# Editing a minibinder against 5-oxoprolinase subunit B

The target is subunit B of 5-oxoprolinase from Pseudomonadota, or possibly one domain of it. Its site consists largely of loops rich in phenylalanine, leucine and proline, along with several strands and an arginine-bearing helix.

Target sequence: MTSATPSSGGAAAPRIVAAGDSTLLVEFADHIDAETNARVLALAHVLRQRQRKTAGLSSVVPAYRSLAVGFDPLAIEHDAVRDLIARSLDASALAPAPVPRRWEVPVCYGGEHGEDLLAIARQHQLDPAQLIARHTAPVYRVYMVGFLPGFAYLGGLDPVLHTPRRAMPRAHTPAGSINIGGQQTAIASVPGPSGWHLIGRTPWRSFDLRHANPFLFEAGDEIVFRPIDEATFERLAAWQDDPAHRPQPGPGVDP

Starting 65-residue binder: SRELIRRLREEKLDFELLVEDGQRYAQVYVENDEEIRKAAKIAYDLVLMNPMNPPKVKIERRDDQ

Structure prediction before any mutation:
């Protein structure tokens, strides 16, 4: 009798594949749609609840159409993690999928806000307008908010725009920088040095200690970028000088 | 780093030192907005003190106990 992993929801059963010794990748689809993203988030939600009670389960990192599950192979066996994922898939199919928050993030592209935009466009044989169109087209997923406080790592960057990190890091990159690094794009939260390519800047404060919860974004959030001009950038930046004014999820409404 | 650990302990924040995808970092666990703010301020202050090589910090709200 062949062993079959129970399929859960959607048009196709996800695959569970090894990615080295300490990661299993759960792949839901070969293309992106909202239903697939909901399945990823539902599984991530269940696995995160179980992570607290599972020795050796180290990370649950969602992407658009896949989920990376990290573990310590000295603490838990590969097959036990696979079994946990399968059971969690079944559980997630029986519960409503969480609806991700979606942010429409205003970005001023190029110029002093995106010093590398022209170079990146030229490197990929694109007009600047074509680069911006490709960068704004996807719905991105926040993989992680981490290491630098509030720094949002995004999945979903158009492969045409994949650009290796800079050989020589930029010494100073402003808060709110919209960057490309490797296969990812990001929303930087704080000023600092960076090896990422700077293509634009948001006036939003993704990390803001004036609030009880200083983090704007969370893992699992969706990001859509909206191009804005310099005048709009200045107006939105000034709007946030009042701490009572904070961006909200949903379609952007310029004050 | 020694300064990160010292500050986390001074604020009595629960943390673990972990390695994930080759990156050493402090995983800080928080239970309420006061703890989030304390952890976030520590992380930010250390970025300002060490902009070229800041300690890596990840802050997560602890699940229901």
């Amino acid at each position: 009798m062949t062993s079959a992993t129970p399929s859960s929801g959607g048009a196709a059963a996800p695959r569970i594949v090894a990615a080295g010794d300490s990661t299993l990748l759960v792949e839901f689809a070969d293309h992106i749609d909202a239903e697939t993203n909901a399945r990823v988030l539902a599984l991530a939600h269940v696995l995160r609840q179980r992570q607290r009670k599972t020795a050796g389960l180290s990370s649950v990192v969602p992407a658009y159409r896949s989920l990376a599950v990290g573990f310590d192979p000295l603490a838990i066996e590969h097959d036990a993690v696979r079994d946990l994922i399968a059971r969690s898939l079944d559980a997630s199919a029986l519960a409503p999928a969480p609806v991700p928050r979606r942010w429409e993030v205003p970005v001023c592209y190029g110029g002093e806000h995106g010093e590398d935009l022209l170079a990146i466009a030229r490197q990929h044989q694109l007009d600047p307008a074509q680069l911006i169109a490709r960068h704004t087209a996807p719905v991105y997923r926040v993989y992680m908010v981490g290491f630098l406080p509030g720094f949002a790592y995004l999945g979903g960057l158009d492969p045409v725009l994949h650009t290796p990190r800079r050989a020589m890091p930029r010494a100073h990159t402003p808060a709110g920088s919209i960057n490309i690094g490797g296969q990812q794009t990001a929303i930087a939260s704080v000023p600092g040095p960076s090896g990422w390519h700077l293509i634009g800047r948001t006036p939003w404060r993704s990390f803001d200690l004036r609030h009880a919860n200083p983090f704007l974004f969370e893992a699992g959030d969706e990001i859509v970028f909206r191009p804005i001009d310099e005048a709009t950038f200045e107006r939105l930046a000034a709007w946030q000088d009042d701490p009572a004014h904070r961006p909200q999820p949903g379609p952007g409404v310029d004050p | 780093s020694r300064e990160l650990i010292r500050r986390l302990r001074e604020e009595k924040l629960d943390f673990e030192l972990l390695v994930e995808d080759g990156q050493r970092y402090a995983q800080v666990y928080v239970e309420n907005d006061e703890e989030i703010r304390k952890a976030a301020k520590i992380a930010y202050d250390l970025v300002l003190m060490n902009p070229m090589n800041p300690p890596k910090v990840k802050i997560e709200r602890r699940d229901d106990q």

Every structure and every effect on binding described here comes from computation, and none has been measured. Each mutant is built on and compared with the current lead, initially the starting binder.

## M to L at position 52

Changing M to L at position 52 gives a mutant predicted to bind worse. The methionine, in a binder loop, rests on target P193; with leucine, no reliable complex is modelled. The shorter, branched side chain may reach the proline less well.

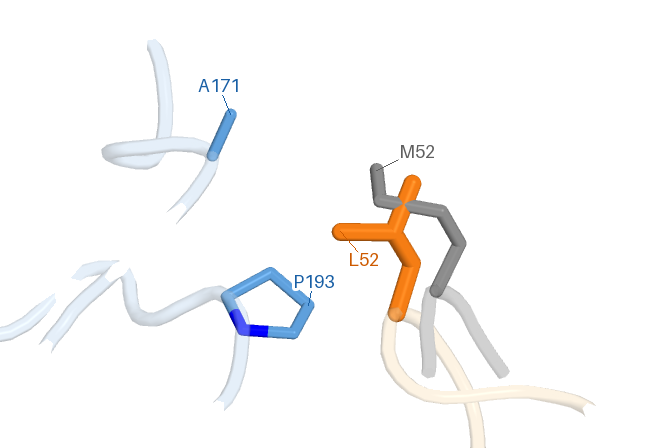
M (gray) to L (orange) at position 52, overlaid on the earlier pose, with target A171 and P193 in blue. Throughout, dashed lines are the polar contacts of just the one model drawn; the description keeps to bonds found in a majority of the models.

## I to K at position 36

With I to K at position 36, the mutant is predicted to bind far better and becomes the current lead. Lysine, in the binder's second helix, keeps isoleucine's contacts with target P214 and F215 and adds N213. Its hydrocarbon stem plausibly covers the rings while its charged tip suits the polar edge.

Elsewhere, binder E20 gains a hydrogen bond to target S66, and binder A40 and K41 meet target P214 and L209, respectively. Binder A43 leaves target P149, and binder Y44 leaves L209.

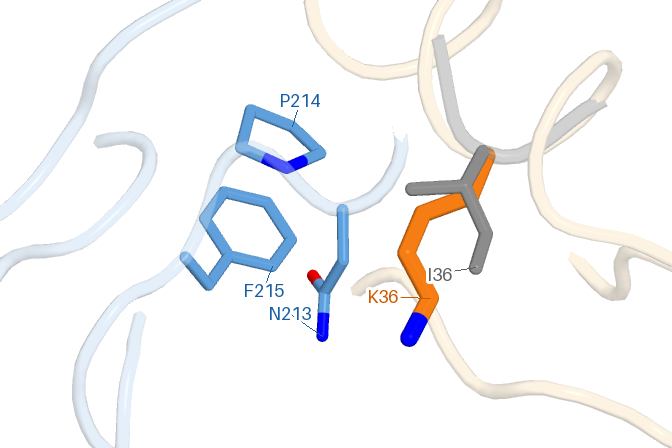
I to K at position 36 in the new pose, beside target N213, P214 and F215.

## Y to A at position 44

The edit Y to A at position 44 is far inferior by the score. This second-helix tyrosine lies against target V190 and F207. A methyl group probably cannot cover that hydrophobic patch, and the binder's placement becomes uncertain.

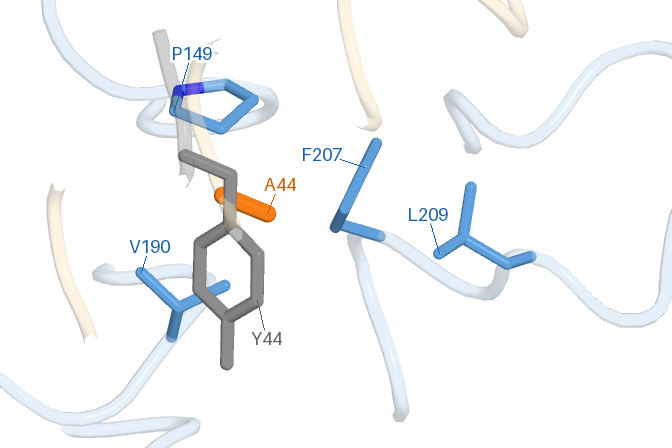
Y to A at position 44, with target P149, V190, F207 and L209.

## K to D at position 56

Swapping K to D at position 56 makes predicted binding much worse. The lysine, on the binder's third strand, leans on target F147. Aspartate yields no dependable pose, perhaps because it removes the long stem and puts a negative charge near the ring.

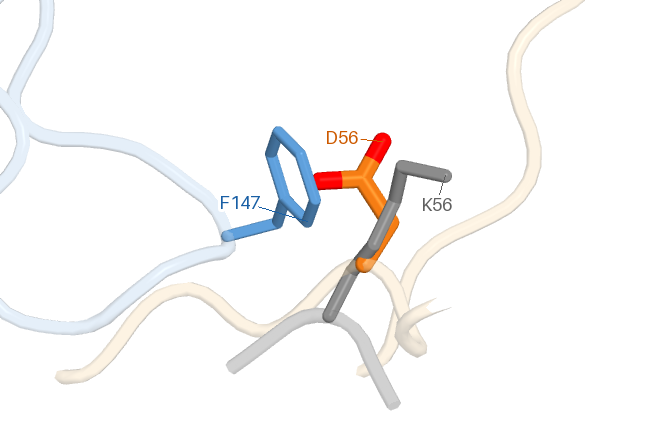
K to D at position 56, next to target F147.

## A to L at position 40

The mutant with A to L at position 40 is predicted to bind far worse. Alanine sits where the second helix meets target F207, P214 and F215. There seems to be no room for leucine, with which the binder cannot be placed reliably.

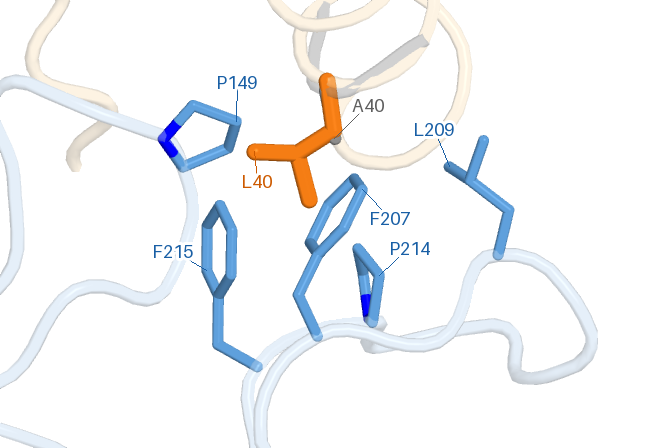
A to L at position 40 on the earlier pose, among target P149, F207, L209, P214 and F215.

## Y to M at position 25

By the score, Y to M at position 25 is far inferior. Tyrosine on the binder's second strand contacts target F147, whereas methionine leaves the complex in doubt. A flexible chain may be a poor substitute for contact between aromatic rings.

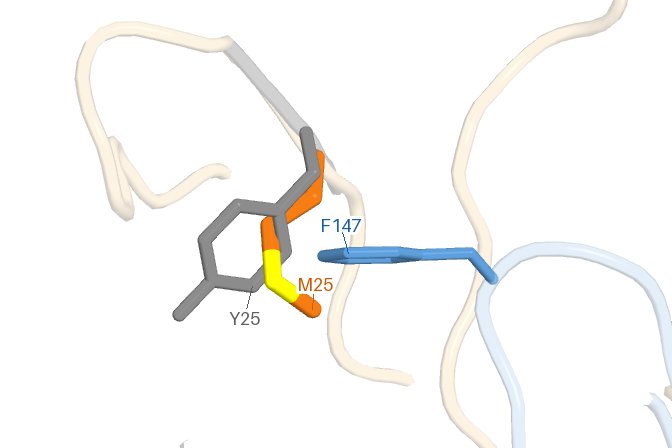
Y to M at position 25, with target F147.

## A to Q at position 40

Editing A to Q at position 40 gives much worse predicted binding. Alanine's fit against target F207, P214 and F215 gives way to an uncertain pose. Since polar glutamine and nonpolar leucine both fare badly, size is the likely problem.

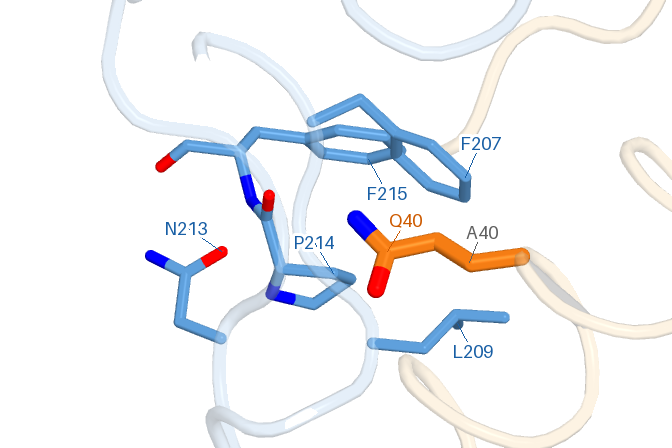
A to Q at position 40 on the earlier pose, near target F207, L209, N213, P214 and F215.

## I to R at position 59

With I to R at position 59, the binder is far inferior by the score. The third-strand isoleucine presses against target F215. Arginine would presumably bury a charge in that nonpolar contact, and no convincing complex emerges.

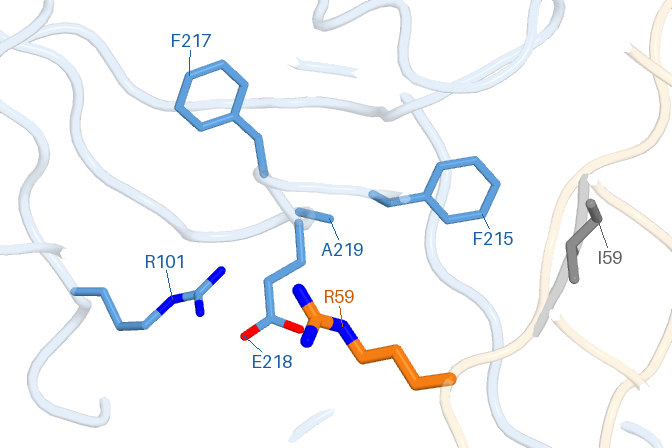
I to R at position 59 on the earlier pose, with target R101, F215, F217, E218 and A219.

## E to R at position 60

The mutant carrying E to R at position 60 is predicted to bind much worse. This third-strand glutamate forms a salt bridge with target R48 and touches target V61. Reversing the charge likely turns attraction into repulsion, and the pose becomes unreliable.

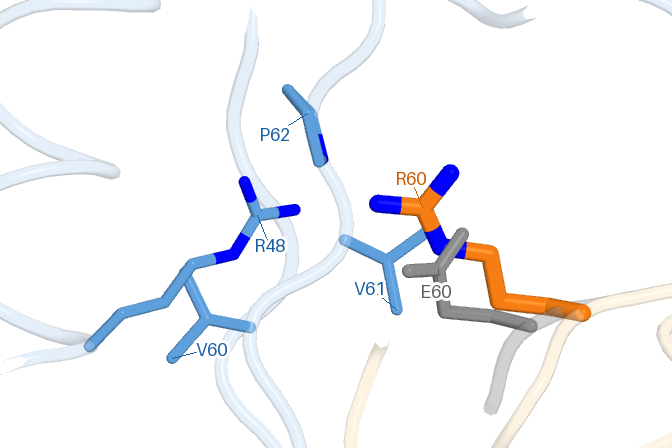
E to R at position 60, near target R48, V60, V61 and P62.

## K to T at position 58

The edit K to T at position 58 is inferior by the score. Lysine extends from the third strand across target M144 and F147, while threonine only grazes M144 and appears too short. Binder D64 also loses its salt bridge to target R48.

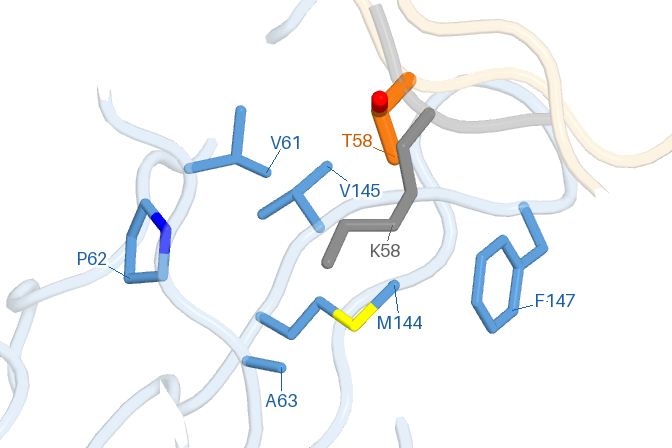
K to T at position 58, with target residues including V61, M144 and F147.

## M to W at position 52

After M to W at position 52, the mutant is predicted to bind far better, and the edit joins K36 in the current lead. Methionine touches target P193; tryptophan covers both it and target A171. The broad indole probably offers proline a good stacking face. Binder P51 also reaches P193, and binder A43 regains target P149, although binder K36 and A40 lose target N213 and P214, respectively.

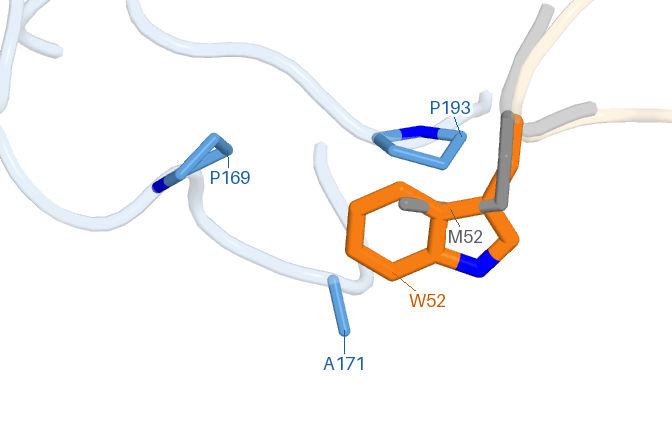
M to W at position 52, with target P169, A171 and P193.

## R to M at position 37

Changing R to M at position 37 is far inferior by the score. From the second helix, arginine hydrogen-bonds to the backbone of target H211 and touches target A212. Methionine's side chain cannot donate that bond, which may explain why the mutant has no well-defined placement.

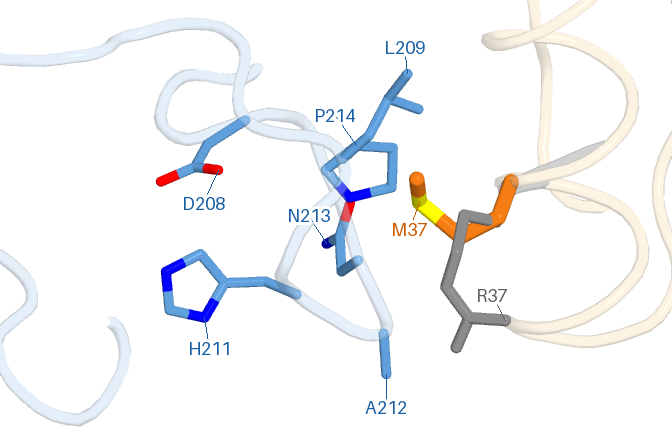
R to M at position 37 on the earlier pose, with target residues including L209, H211 and A212.

## K to E at position 36

With K to E at position 36, the binder is predicted to bind far worse. Lysine lies along target P214 and F215, but glutamate gives no trustworthy pose. Polarity alone is apparently insufficient: lysine's longer stem, its positive charge or both may matter.

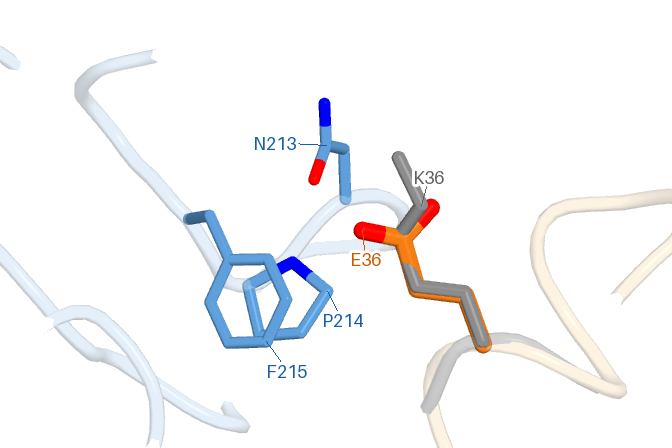
K to E at position 36 on the earlier pose, beside target N213, P214 and F215.

## W to H at position 52

The edit W to H at position 52 is much inferior by the score. Histidine keeps the binder loop's contact with target P193 but loses target A171. Together with leucine and methionine, it suggests that this spot rewards tryptophan's large nonpolar surface.

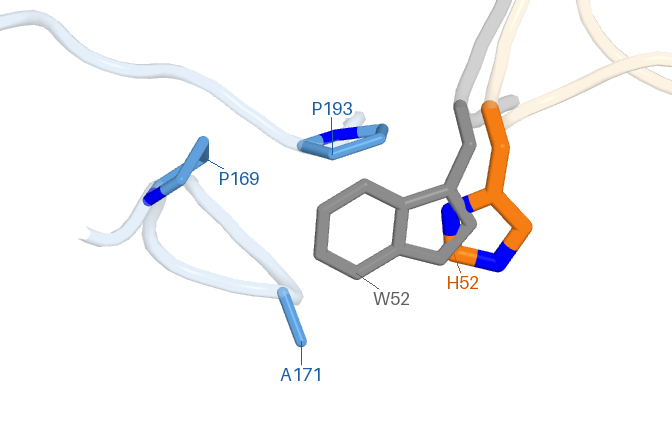
W to H at position 52, with target P169, A171 and P193.

## E to I at position 60

Predicted binding is far worse with E to I at position 60. Both residues touch target V61, and glutamate shows no salt bridge in the current lead, so the local contacts explain little. Binder V57, however, loses its backbone hydrogen bond to target F147, and binder Q23 and A43 lose target F147 and P149, respectively. These losses may outweigh a new hydrogen bond from binder K36 to target N213 and a contact between binder V47 and target L148.

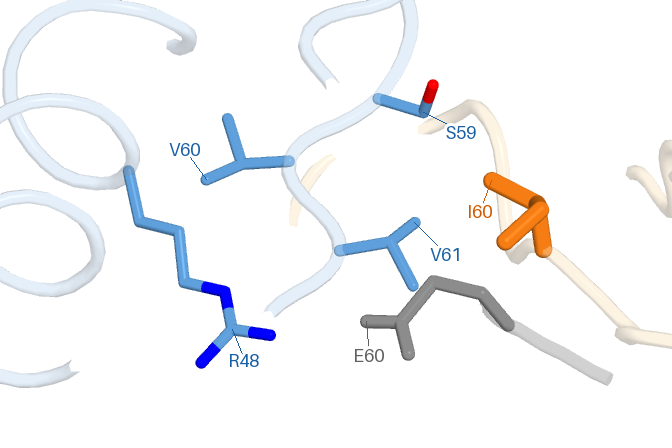
E to I at position 60, near target R48, S59, V60 and V61.

## K to I at position 58

The mutant with K to I at position 58 is superior by the score and becomes the current lead. Isoleucine retains lysine's contacts with target M144 and F147, while binder D63 now meets target R52. Like threonine, isoleucine is branched and suits a strand, so its greater hydrophobic bulk is the likelier advantage.

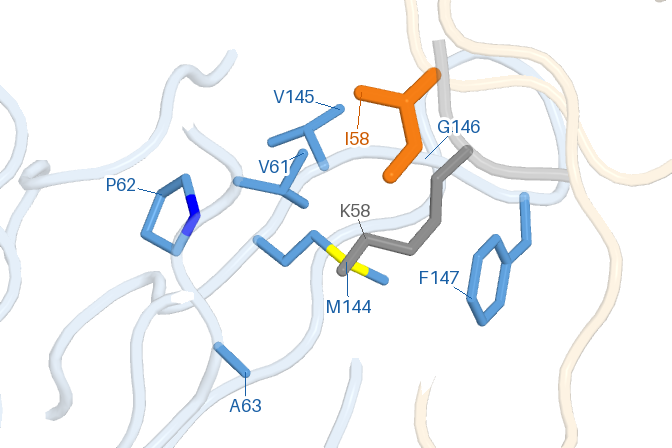
K to I at position 58, with target residues including V61, M144 and F147.

## D to N at position 33

Editing D to N at position 33 leaves predicted binding about the same, and the edit is not kept. Either second-helix residue contacts target A212 and N213, suggesting that the charge is dispensable. Binder E20 and D63 lose target L25 and R52, respectively, at little apparent cost.

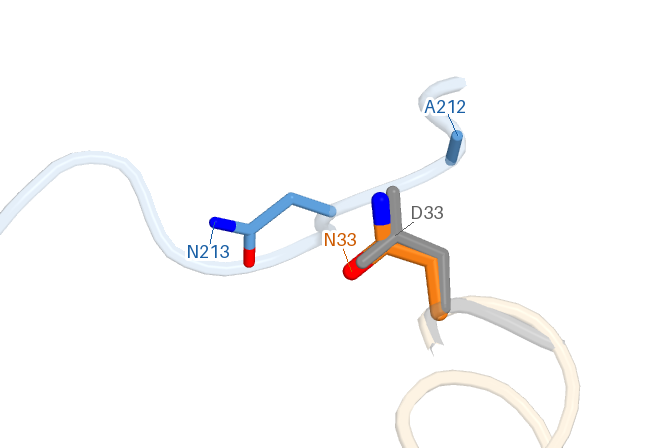
D to N at position 33 in the new pose, beside target A212 and N213.

## K to G at position 12

The mutant with K to G at position 12 is comparable by the score, so the current lead stands. Neither residue in this binder loop makes lasting contact with the target. The contacts with target L25 and R52 again disappear.

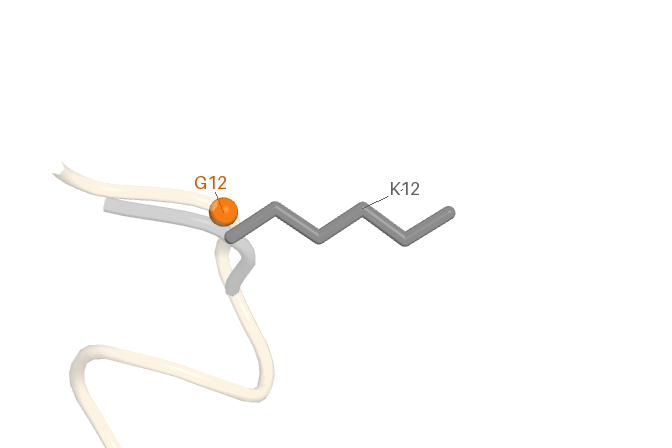
K to G at position 12, with no target residue near enough to draw.

## The final design and what the predictions favor

The best design combines I to K at position 36, M to W at position 52 and K to I at position 58. It is predicted to bind far better than the start, with a confidently modelled interface.

Final sequence: SRELIRRLREEKLDFELLVEDGQRYAQVYVENDEEKRKAAKIAYDLVLMNPWNPPKVIIERRDDQ

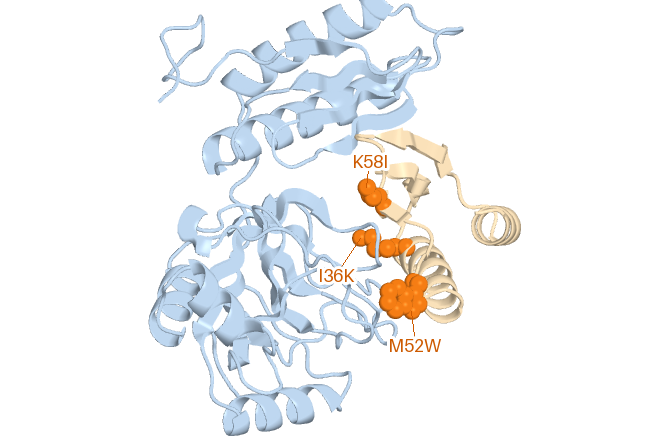
The final complex, with the target pale blue, the binder pale orange and the edited side chains as orange spheres.

The predictions favor a binder that covers the target's hydrophobic loops. Around target M144 and F147, that means aromatic Y25, long-stemmed K56, hydrophobic I58 and the backbone hydrogen bond from V57 on the binder. Target P169, A171 and P193 suit the broad ring of binder W52, and target V190 and F207 suit binder Y44. Against target F215, the binder does best with small A40, nonpolar I59 and long, positive K36.

Polar contacts complete the modelled interface: binder R37 donates a hydrogen bond to the target backbone, at L209 in the final design, and binder E60 pairs with target R48. The predictions argue against bulk at binder position 40, smaller side chains at 25, 44, 52 or 58, acids at 36 or 56, arginine at 59, and removing the donor at 37 or the acid at 60.